# Tuning a minibinder against Lysinibacillus acyl carrier protein

The starting design is a 75-residue helical minibinder that lays its first helix across a largely helical face of acyl carrier protein from Lysinibacillus. All structures and binding outcomes here are computed predictions, not measurements.

Target: MDIREYVLTSLQEKHEIEKLENLDELNYVEEGYVDSFGLVQFVFDLEEQFNITFSDEEMMSKDFQIVGKLIQLIEDKLSNL

Starting design: MSERLRRYFKYFAIFLMIMKDFGSDVREDLREFLERYGEFADPEEQELVDALWEIVDETGDNAEEIIERLWKLLQ

Backbone model:
Amino acid sequence: MDIREYVLTSLQEKHEIEKLENLDELNYVEEGYVDSFGLVQFVFDLEEQFNITFSDEEMMSKDFQIVGKLIQLIEDKLSNL
Amino acid sequence: MSERLRRYFKYFAIFLMIMKDFGSDVREDLREFLERYGEFADPEEQELVDALWEIVDETGDNAEEIIERLWKLLQ
């Protein structure tokens, strides 16, 4: 499945996304598209969907909260496996 | 499923650190998570669940202290 589509579909199920043109720069945590519980579920679902594991450092990075950078991180992990 | 639940709590701890910066109530979020998942803990997981409830009940509303205790517990 397309990584970008999966990420965006998962976030849109929770909230309507208002900035479709600048989604890559969206901080989905700061803008309130997930809460603490929803974020745990979202990340766990990503790991299962793509069979990857995020490190503690990756998850703590501010880049993890940015849609486009999260997508890039997933792409990089799949390329380096 | 004990390993999956342990990962849930570890990820939850990391995201509490993140959400604290955006004004989330760390103690309330931890309490709600425990209420949802704590009932179904395996015997291996029960020690972790008990320790997490201790943090909720005994630390008060100091978000930084809650997160520090949580992080040390999950290392």
């Amino acid at each position: 499945m397309d990584i970008r589509e999966y990420v965006l579909t998962s976030l849109q199920e929770k909230h309507e996304i208002e900035k479709l043109e600048n989604l890559d720069e969206l901080n989905y945590v700061e803008e309130g598209y997930v809460d603490s519980f929803g974020l745990v579920q979202f990340v766990f679902d990503l790991e299962e969907q793509f069979n990857i594991t995020f490190s503690d450092e990756e998850m703590m990075s501010k880049d993890f909260q940015i849609v486009g950078k999260l997508i890039q991180l997933i792409e990089d992990k799949l390329s380096n496996l | 499923m004990s390993e999956r639940l342990r990962r849930y709590f570890k990820y939850f701890a990391i995201f509490l650190m993140i959400m604290k910066d955006f004004g989330s109530d760390v103690r309330e979020d931890l309490r709600e998570f425990l209420e949802r998942y704590g009932e179904f803990a395996d015997p291996e997981e029960q020690e972790l669940v008990d320790a997490l409830w201790e943090i909720v009940d005994e630390t008060g509303d100091n978000a930084e202290e809650i997160i520090e205790r949580l992080w040390k517990l999950l290392q």

Binder Y8, Y11, F12 and F15 cover a hydrophobic patch formed by target L39, V40, V43, F44 and M59. Beside it, binder R7 and K10 form salt bridges with target E47 and D56, respectively. Farther along, binder M19 and F22 meet the region around target V29, while helix 2 touches target S36 and F37.

Each mutant is built on and compared with the baseline, the best design so far. All mutations are in the binder.

## 1. Y11->R, M19->Y, L74->A

The mutant carrying Y11->R, M19->Y and L74->A ranks better and becomes the baseline. Arginine replaces a hydrogen bond to target E47 with a salt bridge and also bonds to the target's F54 backbone. The new tyrosine keeps methionine's packing, reaches target L39 and hydrogen-bonds to the loop backbone at target V34 and D35. Either could explain the gain, whereas binder position 74 has no lasting target contact.

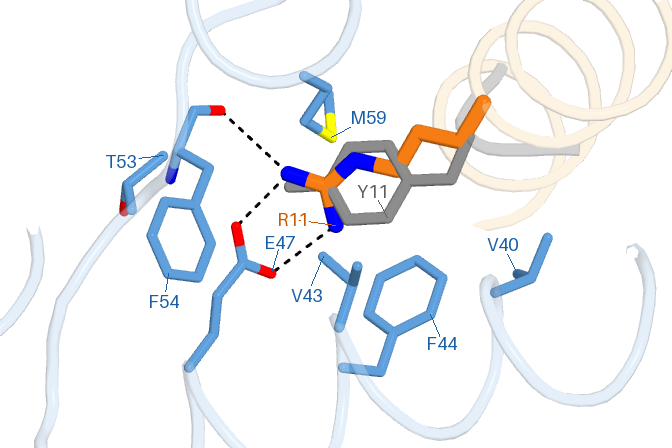
Y11->R, with the old side chain gray, the new one orange and target residues, including F44, E47 and F54, blue. These views use one predicted model apiece and draw its polar contacts as dashes; the discussion ignores those that don't recur across predictions.

## 2. Y37->F

Y37->F ranks about level with the baseline and is not kept. Neither ring makes steady contact with the target from this helix 2 position, so the hydroxyl appears to matter little.

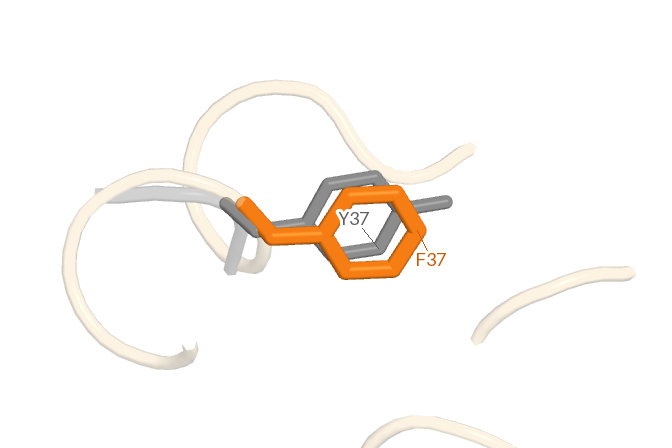
Y37->F, with no target residue near enough to show.

## 3. Y19->H, D29->F, F33->Y

Together, Y19->H, D29->F and F33->Y are predicted to destabilize the complex severely. No reliable pose emerges, leaving only the old contacts as a guide. Histidine may fall short of the target's V34 and D35 backbone, phenylalanine cannot replace aspartate's hydrogen bond to target S36, and an added hydroxyl may disturb packing on target F37.

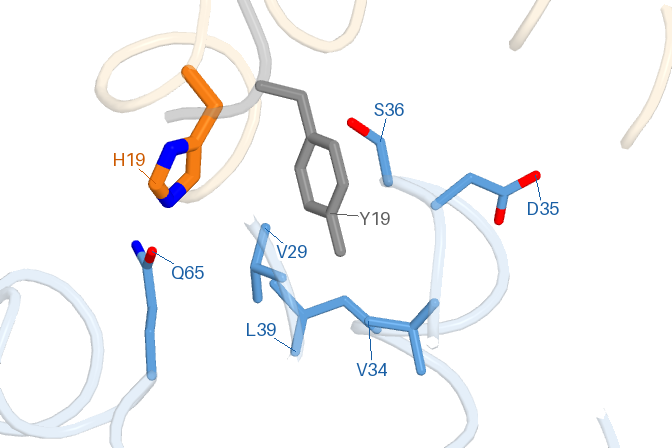
Y19->H beside target V29, V34, D35 and S36.

## 4. R7->K, F22->Y, R36->K

Combining R7->K, F22->Y and R36->K is expected to enhance affinity, and all three enter the baseline. Tyrosine preserves the ring's contact with target V29 and E30 while adding hydrogen bonds to target N27 and Q65, a plausible source of the gain, though it is not tested alone. Binder K7 rests on target F44 instead of pairing with target E47, and binder position 36 gives up a marginal contact.

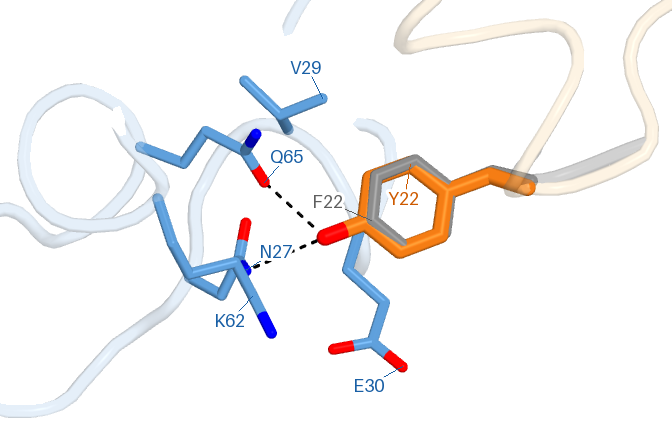
F22->Y among target N27, V29, E30 and Q65.

## 5. I18->V, S24->F, D29->Q

With I18->V, S24->F and D29->Q, the ranking is essentially unchanged, and the baseline stands. Valine, like isoleucine, only grazes the target. The new loop phenylalanine meets target G32, and glutamine lies against target D35 while hydrogen-bonding to target S36. These extra contacts bring no evident net benefit.

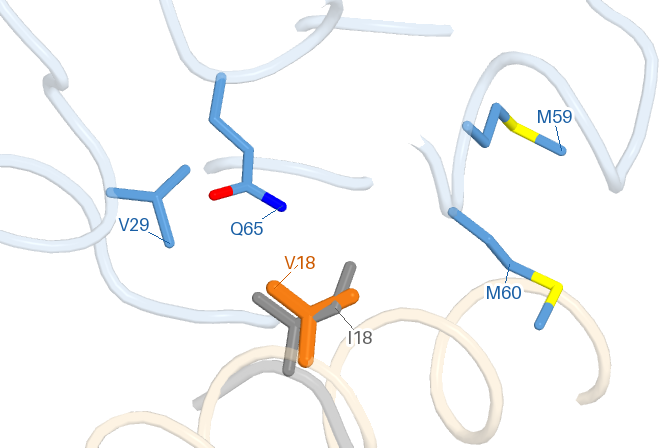
I18->V near target V29, M59, M60 and Q65.

## 6. R11->A, F12->Y, Y19->F

The R11->A, F12->Y and Y19->F mutant scores far below the baseline, and its placement is uncertain. Alanine cannot form the salt bridge to target E47, and binder F19 lacks the hydroxyl suited to the target's loop backbone. Binder position 12 meanwhile gains a polar group where it used to cover target V40. Any of these may contribute.

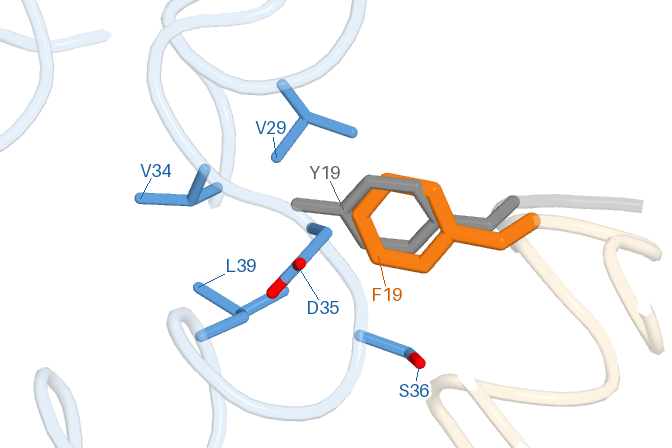
Y19->F next to target V34, D35 and L39.

## 7. I14->E, F33->I, Y37->E

I14->E, F33->I and Y37->E are expected to reduce affinity sharply, and no dependable complex is predicted. Binder I14 sits against target D56 and M60 in the baseline, so glutamate there probably brings charge repulsion. The other mutations strip two aromatic rings from helix 2, including the one resting on target F37.

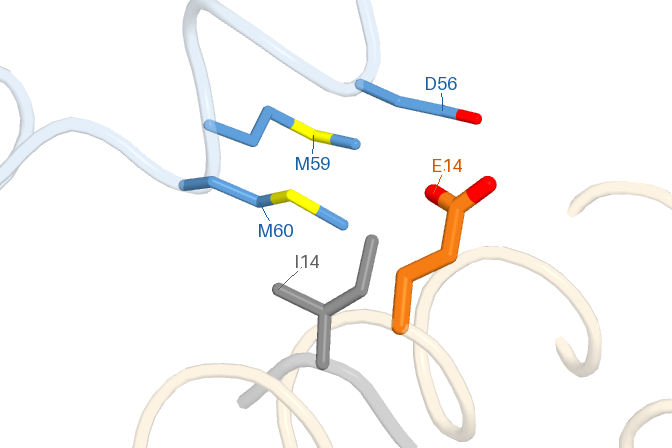
I14->E with target D56, M59 and M60.

## 8. Y8->F, R11->A, F15->Y

This mutant, with Y8->F, R11->A and F15->Y, ranks far worse and cannot be placed with confidence. As in mutant 6, the arginine that pairs with target E47 is gone. Binder F15 normally nestles among target L39, V40, V43 and M59, where burying a hydroxyl is likely costly. The effect at binder position 8 cannot be separated out.

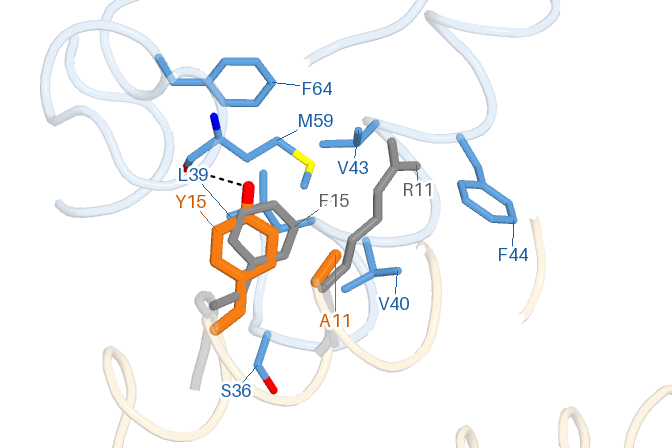
F15->Y and R11->A near target L39, V40, V43, F44 and M59.

## 9. Y8->R, R11->Y, F12->T

Strong destabilization of the complex is predicted for Y8->R, R11->Y and F12->T, with no trustworthy pose. The starting design accommodates tyrosine at position 11, so that reversion seems an incomplete explanation. Removing two rings that cover target F37 and V40, in favor of a charged and a small polar side chain, may matter more.

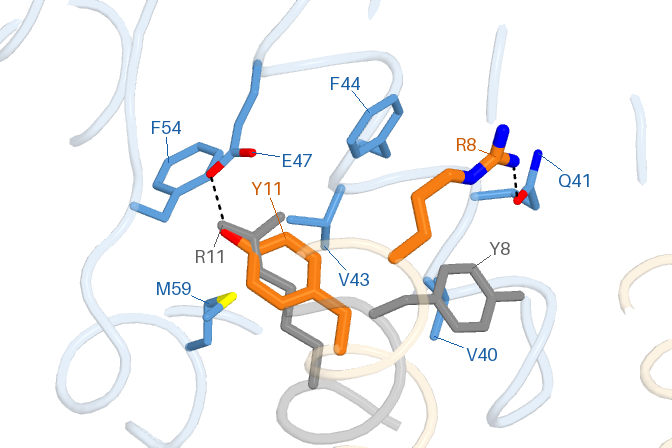
R11->Y and Y8->R beside target V40, F44 and E47.

## 10. Y19->S, Y22->M, Y37->L

Introducing Y19->S, Y22->M and Y37->L gives a mutant that ranks lower. Serine loses the tyrosine's hold on the target loop, and methionine retains only packing on target E30, without the hydrogen bonds to target N27 and Q65. Leucine picks up target F37 and several helix 1 contacts shift, apparently without making up the loss.

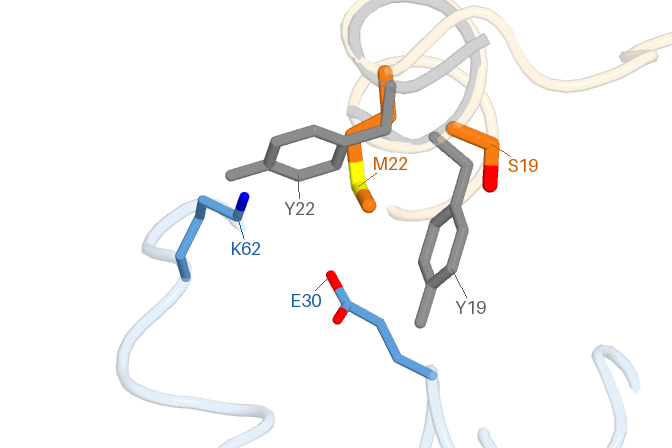
Y22->M and Y19->S with target E30 and K62, the old binder overlaid on the new pose.

## 11. L16->I, I18->V, F33->Y

L16->I, I18->V and F33->Y together score far below the baseline. Binder positions 16 and 18 still only brush the target, but position 33 loses its contact with target F37. The unchanged binder Y19 also loses packing on target V34 and S36 and its bond to the target's D35 backbone. Conservative mutations can thus apparently unsettle contacts elsewhere.

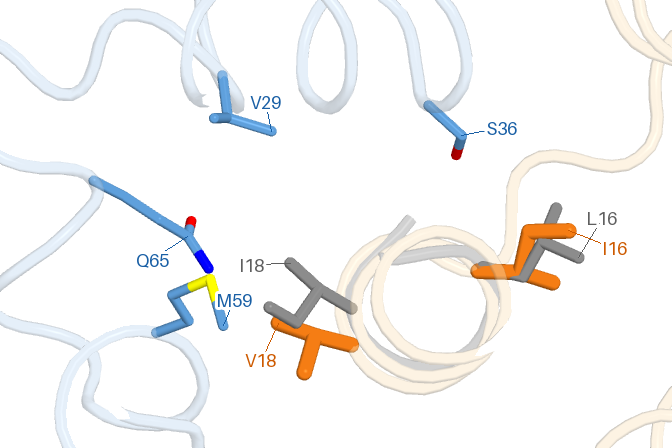
I18->V and L16->I near target V29, S36, M59 and Q65.

## 12. I14->E, F15->W, Y22->D

A large reduction in affinity is expected from I14->E, F15->W and Y22->D. The binding geometry is unresolved, but the baseline pose would put the new carboxylates near target D56 and E30, both acidic. Tryptophan may also be too bulky for the hydrophobic site that binder F15 fills.

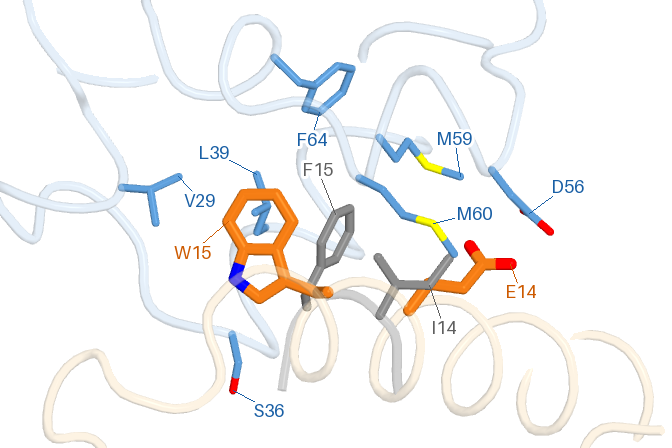
F15->W and I14->E with target L39, D56, M59 and M60, the mutant overlaid on the baseline pose.

## 13. Y8->R, Y22->K, Y37->L

The combination of Y8->R, Y22->K and Y37->L ranks worse. Arginine keeps contact with target F44 but not with target F37 or V40. Lysine lies along target V29 and E30 and bonds to the former's backbone, yet loses the links to target N27 and Q65. A new salt bridge from binder K7 to target E47 seems insufficient to compensate.

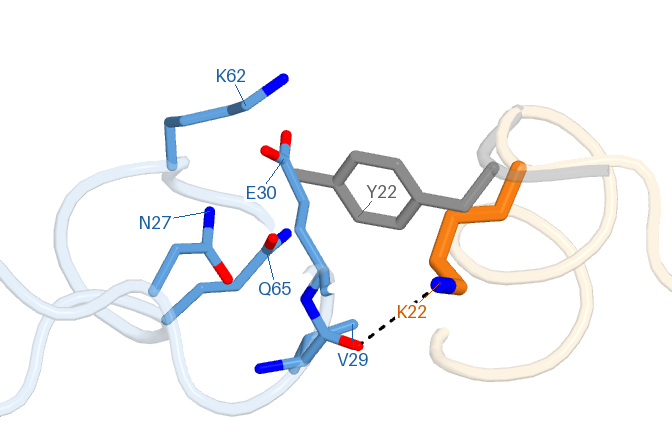
Y22->K among target N27, V29, E30 and Q65.

## 14. F15->L, Y19->W, Y22->R

F15->L, Y19->W and Y22->R are predicted to destabilize the complex greatly, leaving no credible pose. Three well-connected aromatics change at once. Leucine may underfill the central patch, while tryptophan and arginine probably cannot reproduce the tyrosines' hydrogen-bond geometry.

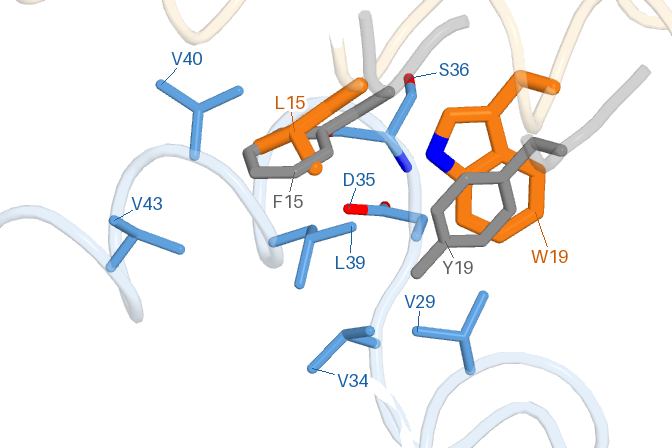
Y19->W and F15->L beside target V34, D35, L39 and V43.

## 15. K7->Y, F12->M, L16->K

With K7->Y, F12->M and L16->K, the design ranks far lower and its position on the target is unclear. Flexible methionine replaces the ring spanning target S36, F37 and V40, and lysine puts a charge at a possibly sheltered site near target S36. Both are plausible costs, while the effect of tyrosine near target F44 is unknown.

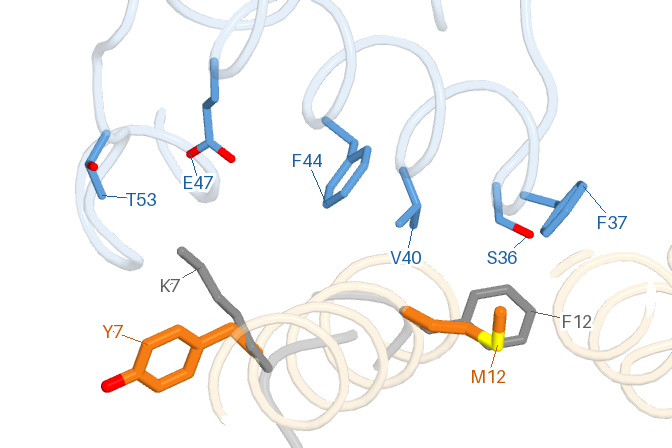
F12->M and K7->Y with target S36, F37, V40 and F44.

## 16. D29->Q

On its own, D29->Q scores below the baseline. Where aspartate only skims target S36, glutamine contacts target D35 and bonds to the backbone of target S36 and F37. However, binder Y19 loses its backbone hydrogen bonds to target V34 and D35, suggesting that the new contacts displace more valuable ones. Mutant 5 carries the same mutation without this loss, so context appears to matter.

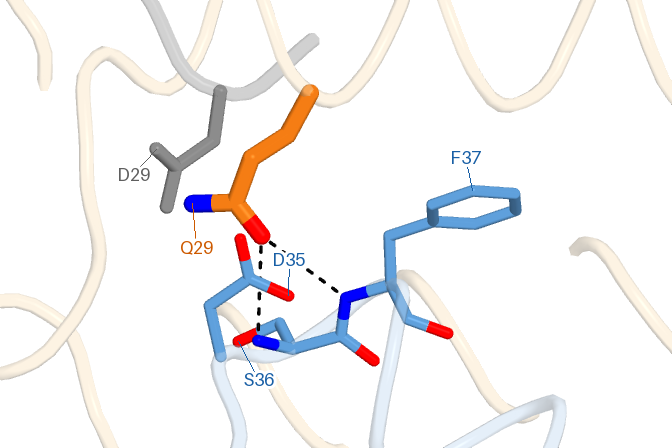
D29->Q next to target D35, S36 and F37.

## 17. Y8->I, I14->M, W71->F

Y8->I, I14->M and W71->F are predicted to stabilize the complex and are carried forward. Isoleucine keeps contact with target F37 and F44, though not V40. Methionine adds target M59 to the existing contacts with target D56 and M60, and binder I18 settles against that same M60. Closer hydrophobic fit may outweigh the lost bond between binder R11 and the target's F54 backbone. Binder position 71 loses only a faint contact.

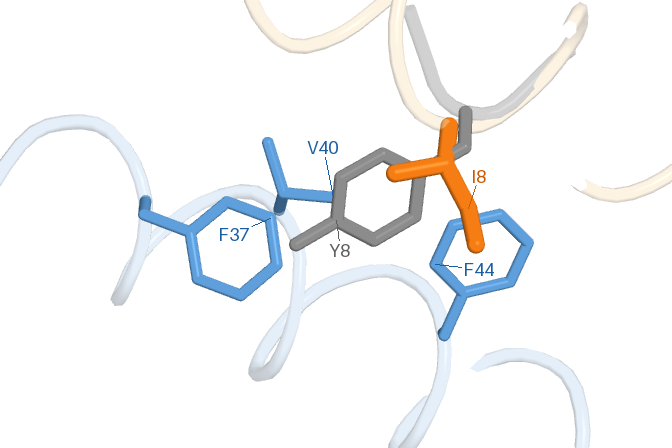
Y8->I beside target F37, V40 and F44.

## 18. K10->R

K10->R ranks higher and joins the baseline. Both side chains form a salt bridge with target D56, so the contacts alone do not explain the gain. Arginine's broad guanidinium group may pair more favorably with the carboxylate.

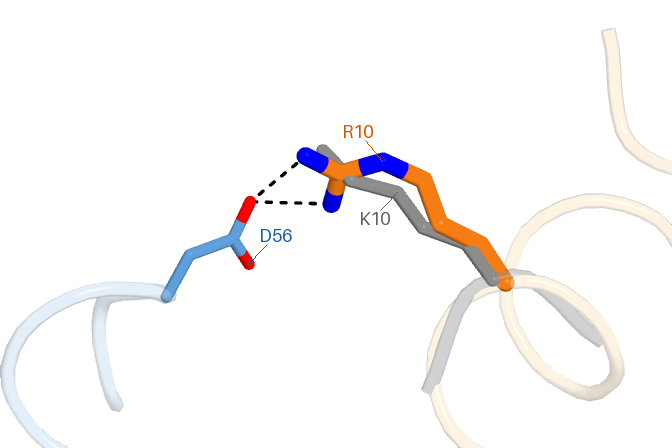
K10->R with target D56.

## The final design

Mutant 18 is the best design overall, combining the mutations from mutants 1, 4, 17 and 18. It ranks far better than the start, and its interface is predicted with confidence.

Final sequence: MSERLRKIFRRFAMFLMIYKDYGSDVREDLREFLEKYGEFADPEEQELVDALWEIVDETGDNAEEIIERLFKLAQ

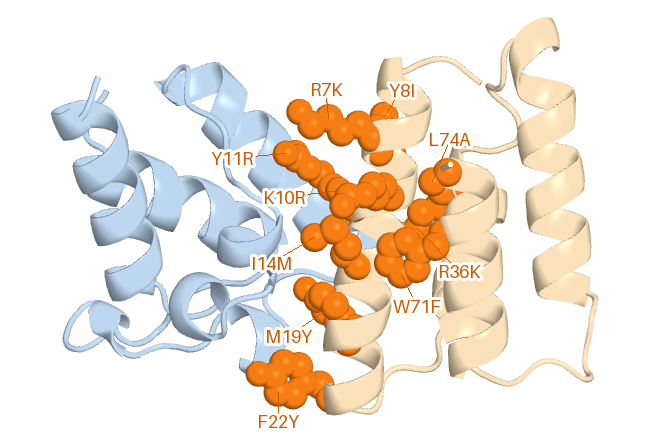
The final complex, with the target pale blue, the binder pale orange and side chains that differ from the start as orange spheres.

## What this target wants from a binder

The predictions favor a first helix with a hydrophobic center and specific polar contacts at either end. Binder F12 and F15 cover the patch around target V40, flanked by nonpolar I8 and M14, while F33 on helix 2 meets target F37. Arginines at binder positions 10 and 11 complement target D56 and E47. Tyrosines at binder positions 19 and 22 combine packing with hydrogen bonds, the first to the target's V34 and D35 backbone and the second to its N27 and Q65.

The predictions disfavor acidic residues facing target D56 or E30, polar or resized replacements for the central phenylalanines, and new contacts that come at the expense of binder Y19. Most of these preferences are inferred from grouped mutations, so the overall pattern is better supported than any single substitution.